Editing a nanobody against a YcfA family protein

The target is a YcfA family protein from Cyanophyceae, the cyanobacteria. The site our nanobody addresses runs from a helical surface across neighbouring strands and loops.

Target sequence: MGKLSKLVKYLLSRPPEARFEEISYVLEAFGYQETRVRGSHHAFENEQGEVIIIPKKGGKKVKRTYIEETIRLLDLENWQDEN

Starting nanobody: QVQLVETGGGLVQPGGSLRLSCTASGFTFSDSGMNWVRQAPGKGLEWLSGISFLHVTAHYADSVKGRFTISRDNAKNTLYLQMNSLQPDDTAVYFCAKSKYRSPFRARRNLGDLYWGQGTQVTVSS

Computed backbone of the complex, before any changes:
């Protein structure tokens, strides 16, 4: 199981917090790029112009609410690693 | 230094198929979004397709959608373009291009931000 598949499985467990780098890695794998930072709020945008805002708690972590938004945005429950 | 070497070009008849390869070195291939771009004789550059660093997402220009498929093999540091139903209008030099991001984000609109290969000639002719 590759790094992405392990991270997706981890996020699907809906932990209380995840590392910001874990969220950004997954978002970037799905074609999102961080385009703007205002305070603790990191905006990620894809080629279609869709945006998700990821607030960074304590400069390192992302709360469960935003993990769940990422799961819904990327439809991770239906994603299969095609290798 | 970034090096991208395209292979697999050549002469093919209309309706035929061809698979291009691009071997990458000088950077961490598995951390980079990758693209294919072409230049027809006497024409400007045309972005064709892009793929994120782990091939989770790919997108295509309308002119090739449904006929071309981008893919990658990170274990071999190689990018591919499968081209089907080739037409004379597909005659061009085809370039492999590295994004500075993990995705091909805005590569279509910002071709100057890409790192380019040397290109391989594809000719579609009877």
């Amino acid at each position: 199981m590759g790094k992405l598949s392990k991270l997706v499985k981890y996020l699907l467990s809906r932990p209380p917090e995840a590392r910001f780098e874990e969220i950004s890695y997954v978002l970037e794998a799905f074609g999102y790029q961080e385009t703007r930072v205002r305070g603790s709020h990191h905006a990620f945008e894809n080629e279609q112009g869709e945006v998700i805002i990821i607030p960074k708690k304590g400069g390192k972590k992302v709360k469960r609410t935003y993990i769940e938004e990422t799961i819904r945005l990327l439809d991770l429950e239906n994603w299969q690693d095609e290798n | 230094q970034v090096q991208l070497v395209e292979t697999g070009g050549g002469l093919v008849q209309p309706g035929g198929s061809l698979r291009l390869s691009c071997t990458a070195s000088g950077f961490t291939f598995s951390d980079s979004g990758m693209n294919w771009v072409r230049q027809a004789p006497g024409k400007g550059l045309e972005w064709l397709s892009g793929i994120s660093f782990l091939h989770v997402t790919a997108h295509y220009a309308d002119s090739v959608k449904g006929r071309f498929t981008i893919s990658r093999d990170n274990a071999k540091n190689t990018l591919y373009l499968q081209m089907n139903s080739l037409q004379p209008d597909d005659t061009a030099v085809y370039f492999c291009a590295k994004s500075k991001y993990r995705s091909p984000f805005r590569a279509r609109r910002n071709l100057g931000d890409l790192y380019w290969g040397q290109g391989t000639q594809v000719t579609v002719s009877s």

Residues are numbered sequentially along each chain, not by an antibody scheme. The target's site includes Leu4, Tyr25, Glu28, Ala29 and Phe30 in helices, Gln33, Thr35, Glu45 and Asn46 in strands, and Gly31, Tyr32, Glu47 and Trp79 in loops. Every structure and every effect on binding here is computed rather than measured. Each trial edits the working design, the best so far, which at first is the starting nanobody.

1. Problem: Arg106, in the binder's CDR3 loop, forms a salt bridge with target Glu45 and a backbone hydrogen bond to target Glu47. Would R106K hurt the binder's grip? Solution: No, binding is predicted to hold steady, and the working design stays as it is. Lysine keeps the backbone bond but loses the salt bridge, while binder His55 and His59 gain hydrogen bonds to target Asn83 and Gln48, respectively. The bridge seems dispensable, or else is compensated for.

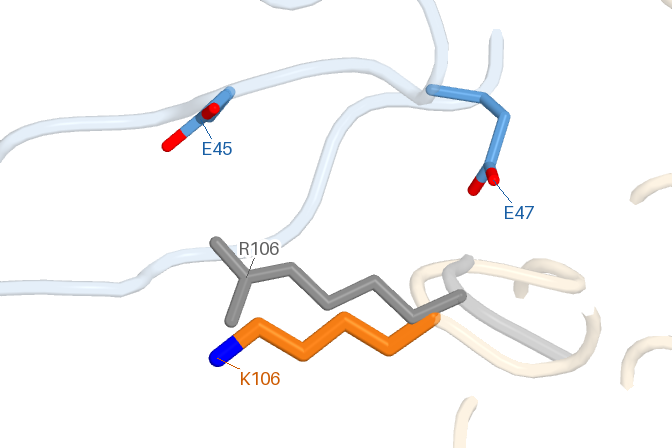
R106K near target Glu45 and Glu47, with the old side chain gray, the new one orange and the target's residues blue. Each close-up shows one of several predicted models, with close polar atoms joined by dashes; some don't hold up in repeat predictions, and the text doesn't count them.

2. Problem: Binder Arg102, in CDR3, lies against target Tyr25 and Glu28 and forms a salt bridge with the latter. If you try R102E, what do you anticipate? Solution: A decline in predicted binding, so arginine stays. The variant cannot be placed reliably on the target. A likely reason is that the edit replaces an attraction to Glu28 with repulsion between like charges.

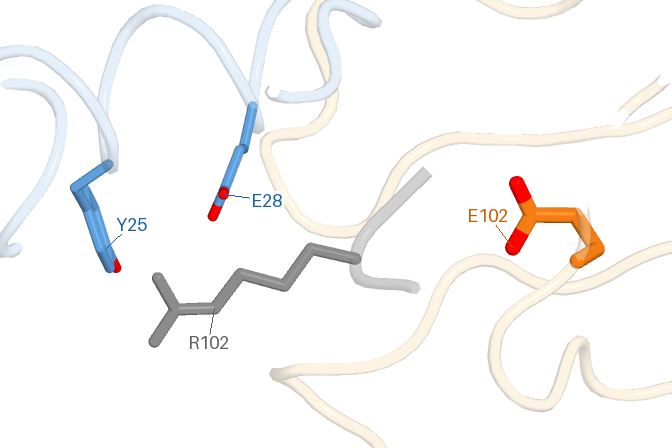
R102E laid onto the earlier design's pose, with target Tyr25 and Glu28.

3. Problem: Binder Ser103, also in CDR3, rests against target Gly31. Can you identify the impact of S103L? Solution: Predicted binding strength decreases, and the edit is dropped. No dependable bound arrangement emerges. Glycine has no side chain, so the serine is approaching the target's backbone, where a branched leucine may lack room.

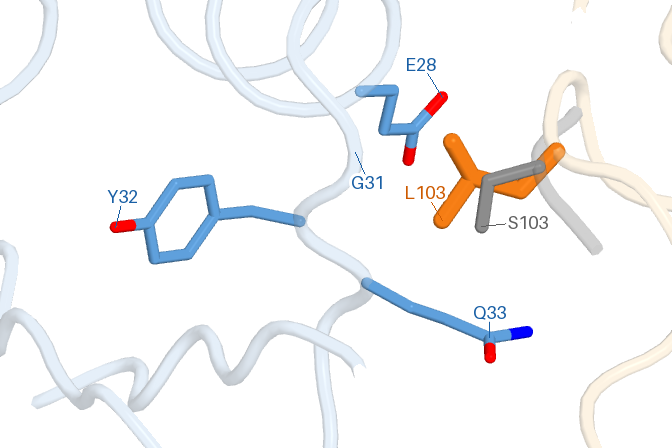
S103L with target Glu28, Gly31, Tyr32 and Gln33.

4. Problem: S103R replaces that same binder serine, beside target Gly31, with a long, positive side chain. Should we consider it a downgrade? Solution: Yes, a predicted downgrade, and serine remains. The binder's placement becomes uncertain. Although target Glu28 offers an opposite charge nearby, arginine's bulk probably outweighs any attraction.

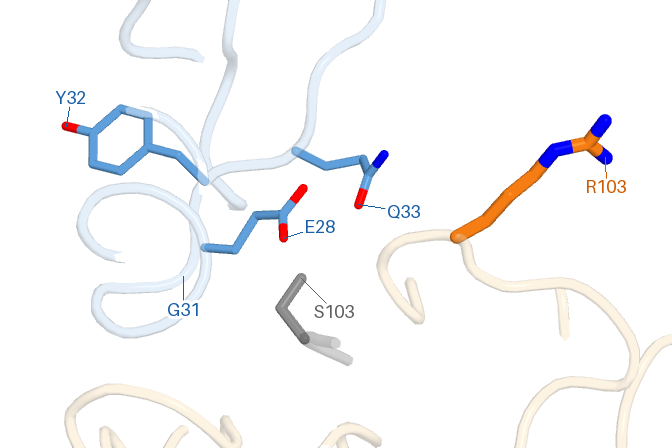
S103R laid onto the earlier design's pose, with target Glu28, Gly31, Tyr32 and Gln33.

5. Problem: In the binder's CDR3, Arg102 meets target Tyr25 and Glu28, while Phe105 covers target Gln33, Thr35, Glu45 and Asn46. Would R102H together with F105Y hurt the grip? Solution: Yes, the pair is expected to weaken binding, and neither edit is kept. There is no trustworthy pose to inspect. Histidine is shorter than arginine and mostly neutral, and tyrosine adds a hydroxyl that needs room, so either could be responsible.

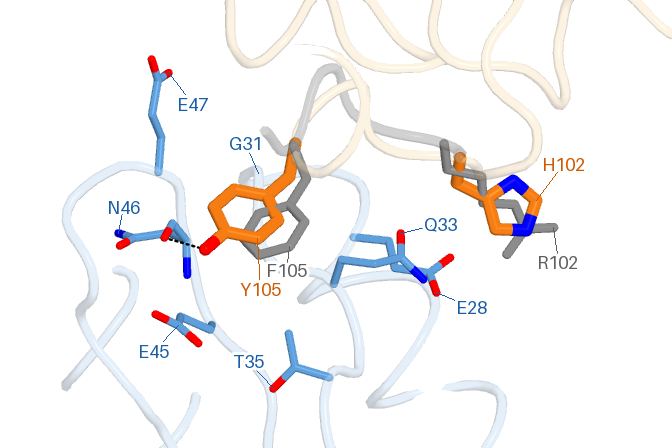
R102H and F105Y with target Glu28, Gly31, Gln33, Thr35, Glu45, Asn46 and Glu47.

6. Problem: S103H puts a polar ring where binder Ser103 touches target Gly31. What outcome do you anticipate? Solution: Modelled binding declines, leaving the working design unchanged. The new contacts cannot be read with confidence. Histidine can form hydrogen bonds as serine can, which suggests that polarity is not enough when the side chain is this large.

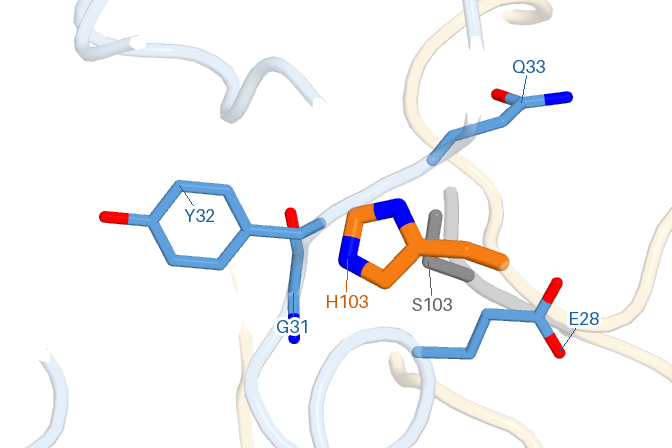
S103H with target Glu28, Gly31, Tyr32 and Gln33.

7. Problem: Binder Val56, in CDR2, sits against target Ala29 and Phe30, and binder Ser103 against target Gly31. What is the impact of V56L with S103M? Solution: Computed binding strength decreases, and both edits are set aside. The complex has no well-defined arrangement. Methionine fits the pattern of excess bulk at position 103, but the larger leucine at 56 may also contribute.

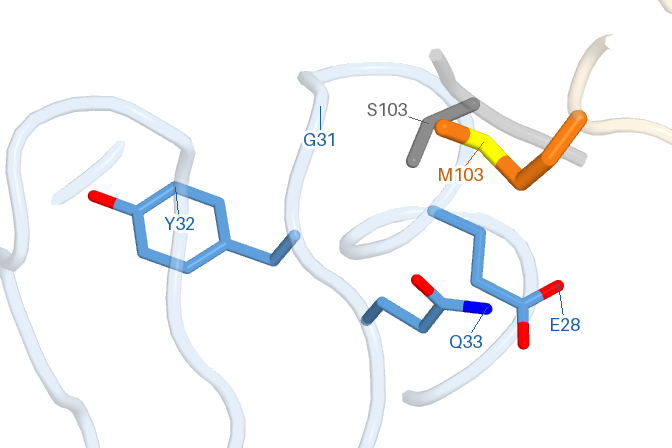
S103M with target Glu28, Gly31, Tyr32 and Gln33.

8. Problem: Binder His59, in CDR2, only grazes target Glu47, while binder Ser103 contacts target Gly31. Is H59Y with S103N a downgrade from the working design? Solution: No, it is essentially a lateral move in the prediction, and it is not carried forward. Binder Tyr59 leans on Glu47, and Asn103 keeps the Gly31 contact while hydrogen bonding to the backbone of target Glu28 and Tyr32. Binder Thr57 gains a bond to the backbone of target Ala29, but binder Arg108 loses its salt bridge with Glu47. A compact polar residue appears to fit at 103, and the gains and loss may cancel.

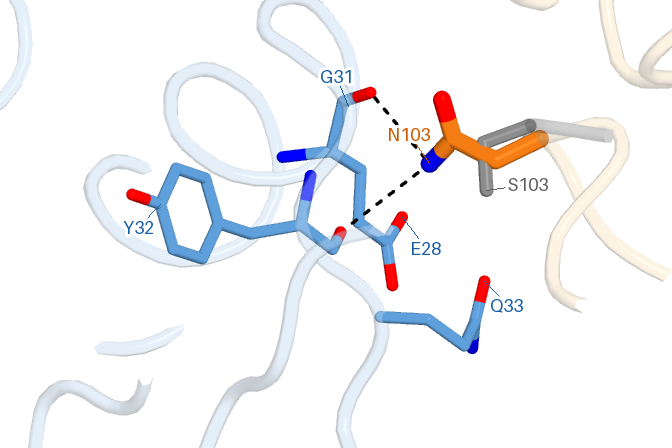
S103N with target Glu28, Gly31, Tyr32 and Gln33.

9. Problem: Binder His55, in CDR2, touches Asn83, the target's last residue. Would H55G hurt the binder's grip? Solution: No, it is predicted to improve it greatly, and H55G enters the working design. Gly55 makes no lasting target contact, but nearby binder Thr57 gains a hydrogen bond to the backbone of target Phe30 and a contact with target Gly31. Glycine removes bulk and allows backbone angles that other residues resist, so it may let the loop settle better against the end of the helix.

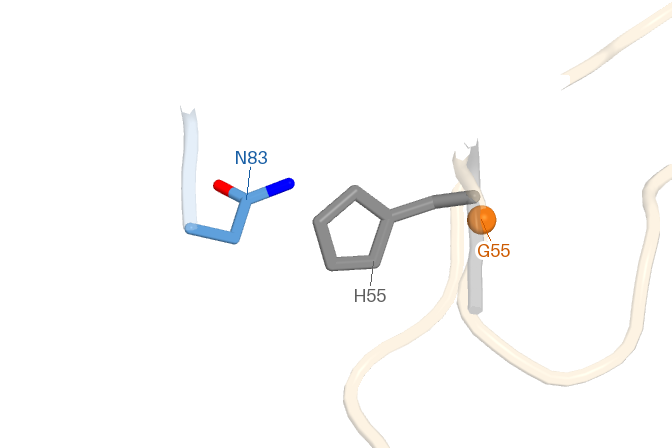
H55G with target Asn83.

10. Problem: Binder Arg102 pairs with target Glu28 beside Tyr25, and binder Phe105 lies across the target's strands. If you try R102H with F105L, what do you anticipate? Solution: A steep decline in predicted binding, so both original residues stay. No convincing pose is found. Losing the positive charge, the flat aromatic ring or both could explain this, and the trial cannot separate them.

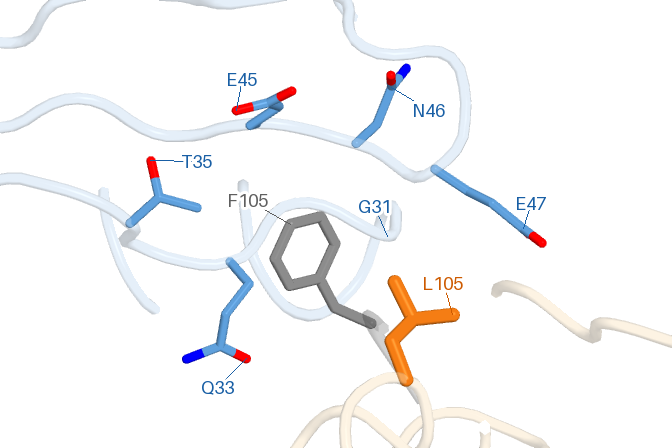
F105L with target Gly31, Gln33, Thr35, Glu45, Asn46 and Glu47.

11. Problem: Binder Ser52, in CDR2, hydrogen bonds to the backbone of target Ala29. Can you identify the impact of S52T? Solution: Predicted binding strength increases, and S52T joins H55G in the working design. Thr52 keeps the bond and also presses against Ala29, although binder Thr57 gives up its recently gained contacts. The likely benefit is threonine's extra methyl group, which adds nonpolar contact without sacrificing the hydroxyl.

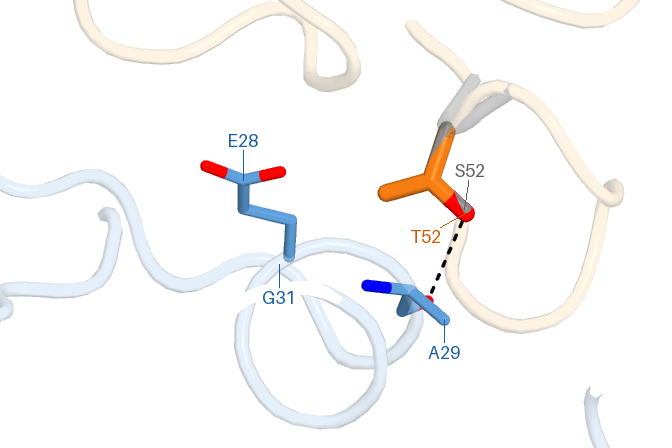
S52T with target Glu28, Ala29 and Gly31.

12. Problem: Binder Phe53, in CDR2, lies on the target helix at Tyr25, Glu28 and Ala29. Should F53W be considered a downgrade? Solution: Yes, a large predicted downgrade, so phenylalanine stays. Tryptophan still reaches Tyr25 and Ala29 but no longer Glu28. Binder Thr52 also loses its packing against Ala29, and binder Arg102 its contact with Tyr25. The bigger ring system probably crowds its neighbours out of position.

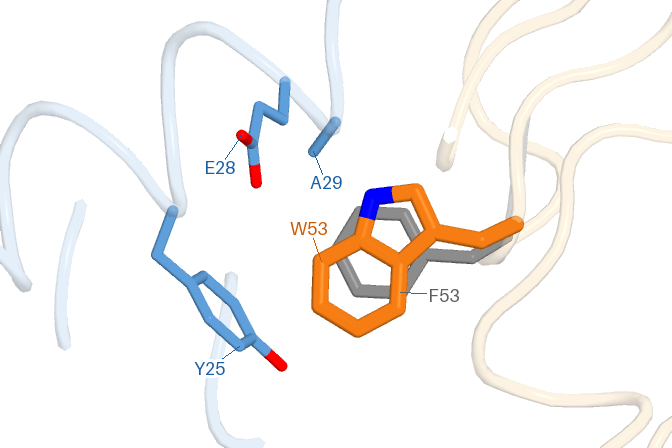
F53W with target Tyr25, Glu28 and Ala29.

13. Problem: Binder Thr57, in CDR2, rests on target Phe30. Would T57R hurt the grip? Solution: No, it is expected to improve it, and T57R is carried forward. Arg57 rests on the same Phe30, so the contacts do not explain the gain. A longer side chain against the ring, or a positive charge near an acidic site, might help.

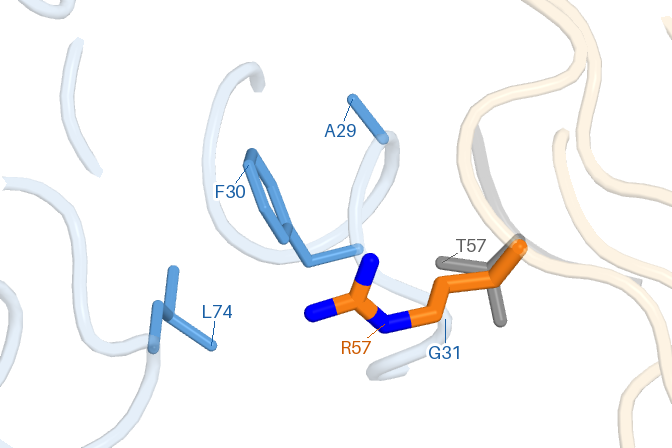
T57R with target Ala29, Phe30, Gly31 and Leu74.

14. Problem: Binder Arg57 now touches target Phe30, and binder Phe105 covers target Gln33, Thr35, Glu45 and Asn46. What do you anticipate from R57E with F105S? Solution: A large decline in computed binding, and neither edit is kept. Binder Glu57 contacts target Phe30 and Gly31, but Ser105 has no stable hold on the target. Binder Arg106 loses its backbone bond to target Glu47. Binder His59 and Arg108 come against Glu47, and binder Ser103 bonds to Gln33, without making up the difference. Uncovering the strands is a plausible cause, though the charge reversal at 57 may share the blame.

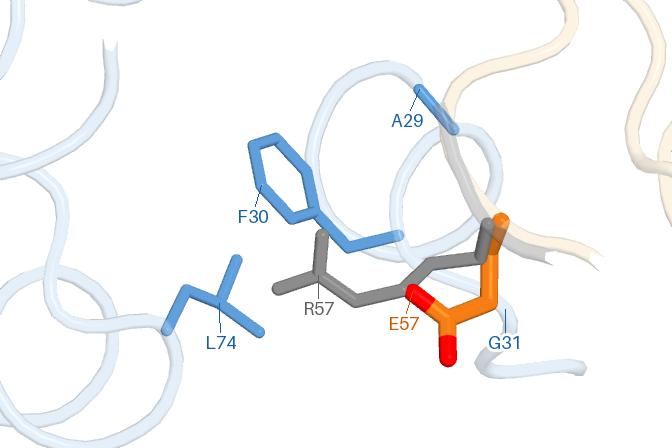
R57E with target Ala29, Phe30, Gly31 and Leu74.

15. Problem: Binder Arg106 still has its salt bridge to target Glu45 and its backbone bond to target Glu47. What is the impact of R106I? Solution: Predicted binding strength is essentially unaffected, so the working design stands. Isoleucine trades both polar links for packing against target Gln33 and Glu47. Binder His59 also meets Glu47, while binder Phe53 loses touch with target Glu28. As with lysine, the result suggests that this salt bridge adds little net benefit.

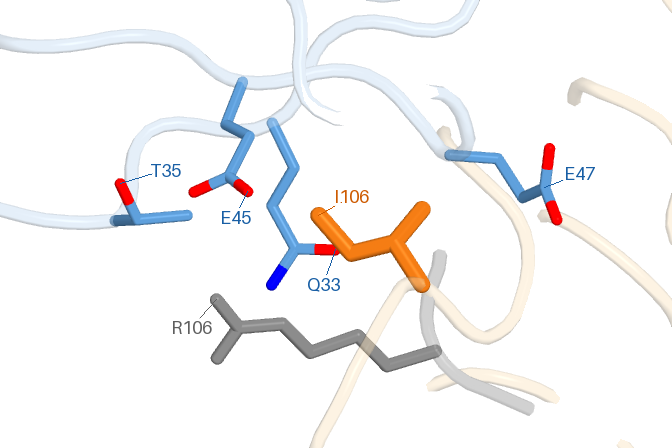
R106I with target Gln33, Thr35, Glu45 and Glu47.

16. Problem: In the binder's CDR3, Pro104 just brushes target Glu47, and Arg106 links to target Glu45 and Glu47. Is P104A with R106I a downgrade? Solution: No, a predicted upgrade, and both edits are kept. Neither new residue holds a steady target contact. Instead, binder Ser103 packs against target Gln33 and hydrogen bonds to it, while binder His59 again gains target Glu47 and binder Phe53 loses target Glu28. Since R106I alone is neutral, the gain points to P104A, at least alongside Ile106. Removing proline's rigid ring may free the loop to place Ser103 better.

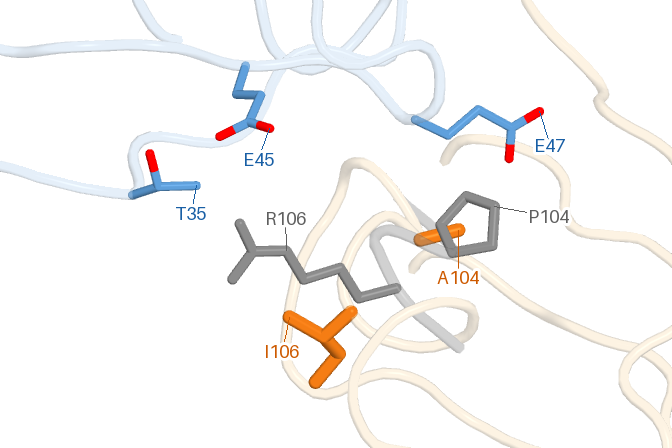
P104A and R106I with target Thr35, Glu45 and Glu47.

The best design overall carries S52T, H55G, T57R, P104A and R106I. It is predicted to bind far better than the start, and its interface is modelled with confidence.

Final sequence: QVQLVETGGGLVQPGGSLRLSCTASGFTFSDSGMNWVRQAPGKGLEWLSGITFLGVRAHYADSVKGRFTISRDNAKNTLYLQMNSLQPDDTAVYFCAKSKYRSAFIARRNLGDLYWGQGTQVTVSS

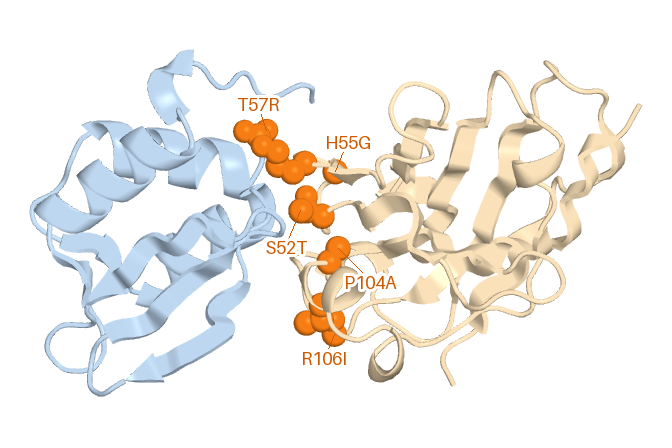
The whole final complex, with the target pale blue, the binder pale orange and the side chains that differ from the start as orange spheres.

So what does this target want from a binder? On its helical surface, the predictions favor a closely fitted CDR2. Binder Thr52 supplies a hydroxyl and a methyl at target Ala29, binder Phe53 a ring against target Tyr25 and Ala29, and binder Arg57 a long side chain on target Phe30. Binder Leu54 adds nonpolar contact with target Leu4, as binder Val56 does with target Phe30 and Trp79, though neither is tested alone.

In CDR3, the predictions favor arginine at 102 for target Glu28 and a small polar residue at 103 beside target Gly31 and Gln33. They also support phenylalanine at 105 across the strands, although that evidence comes only from paired edits. Position 106 needs no charge, and glycine at 55 and alanine at 104 appear to help by letting their neighbours fit. The predictions argue against tryptophan at 53, a negative charge at 102 and long or bulky side chains at 103.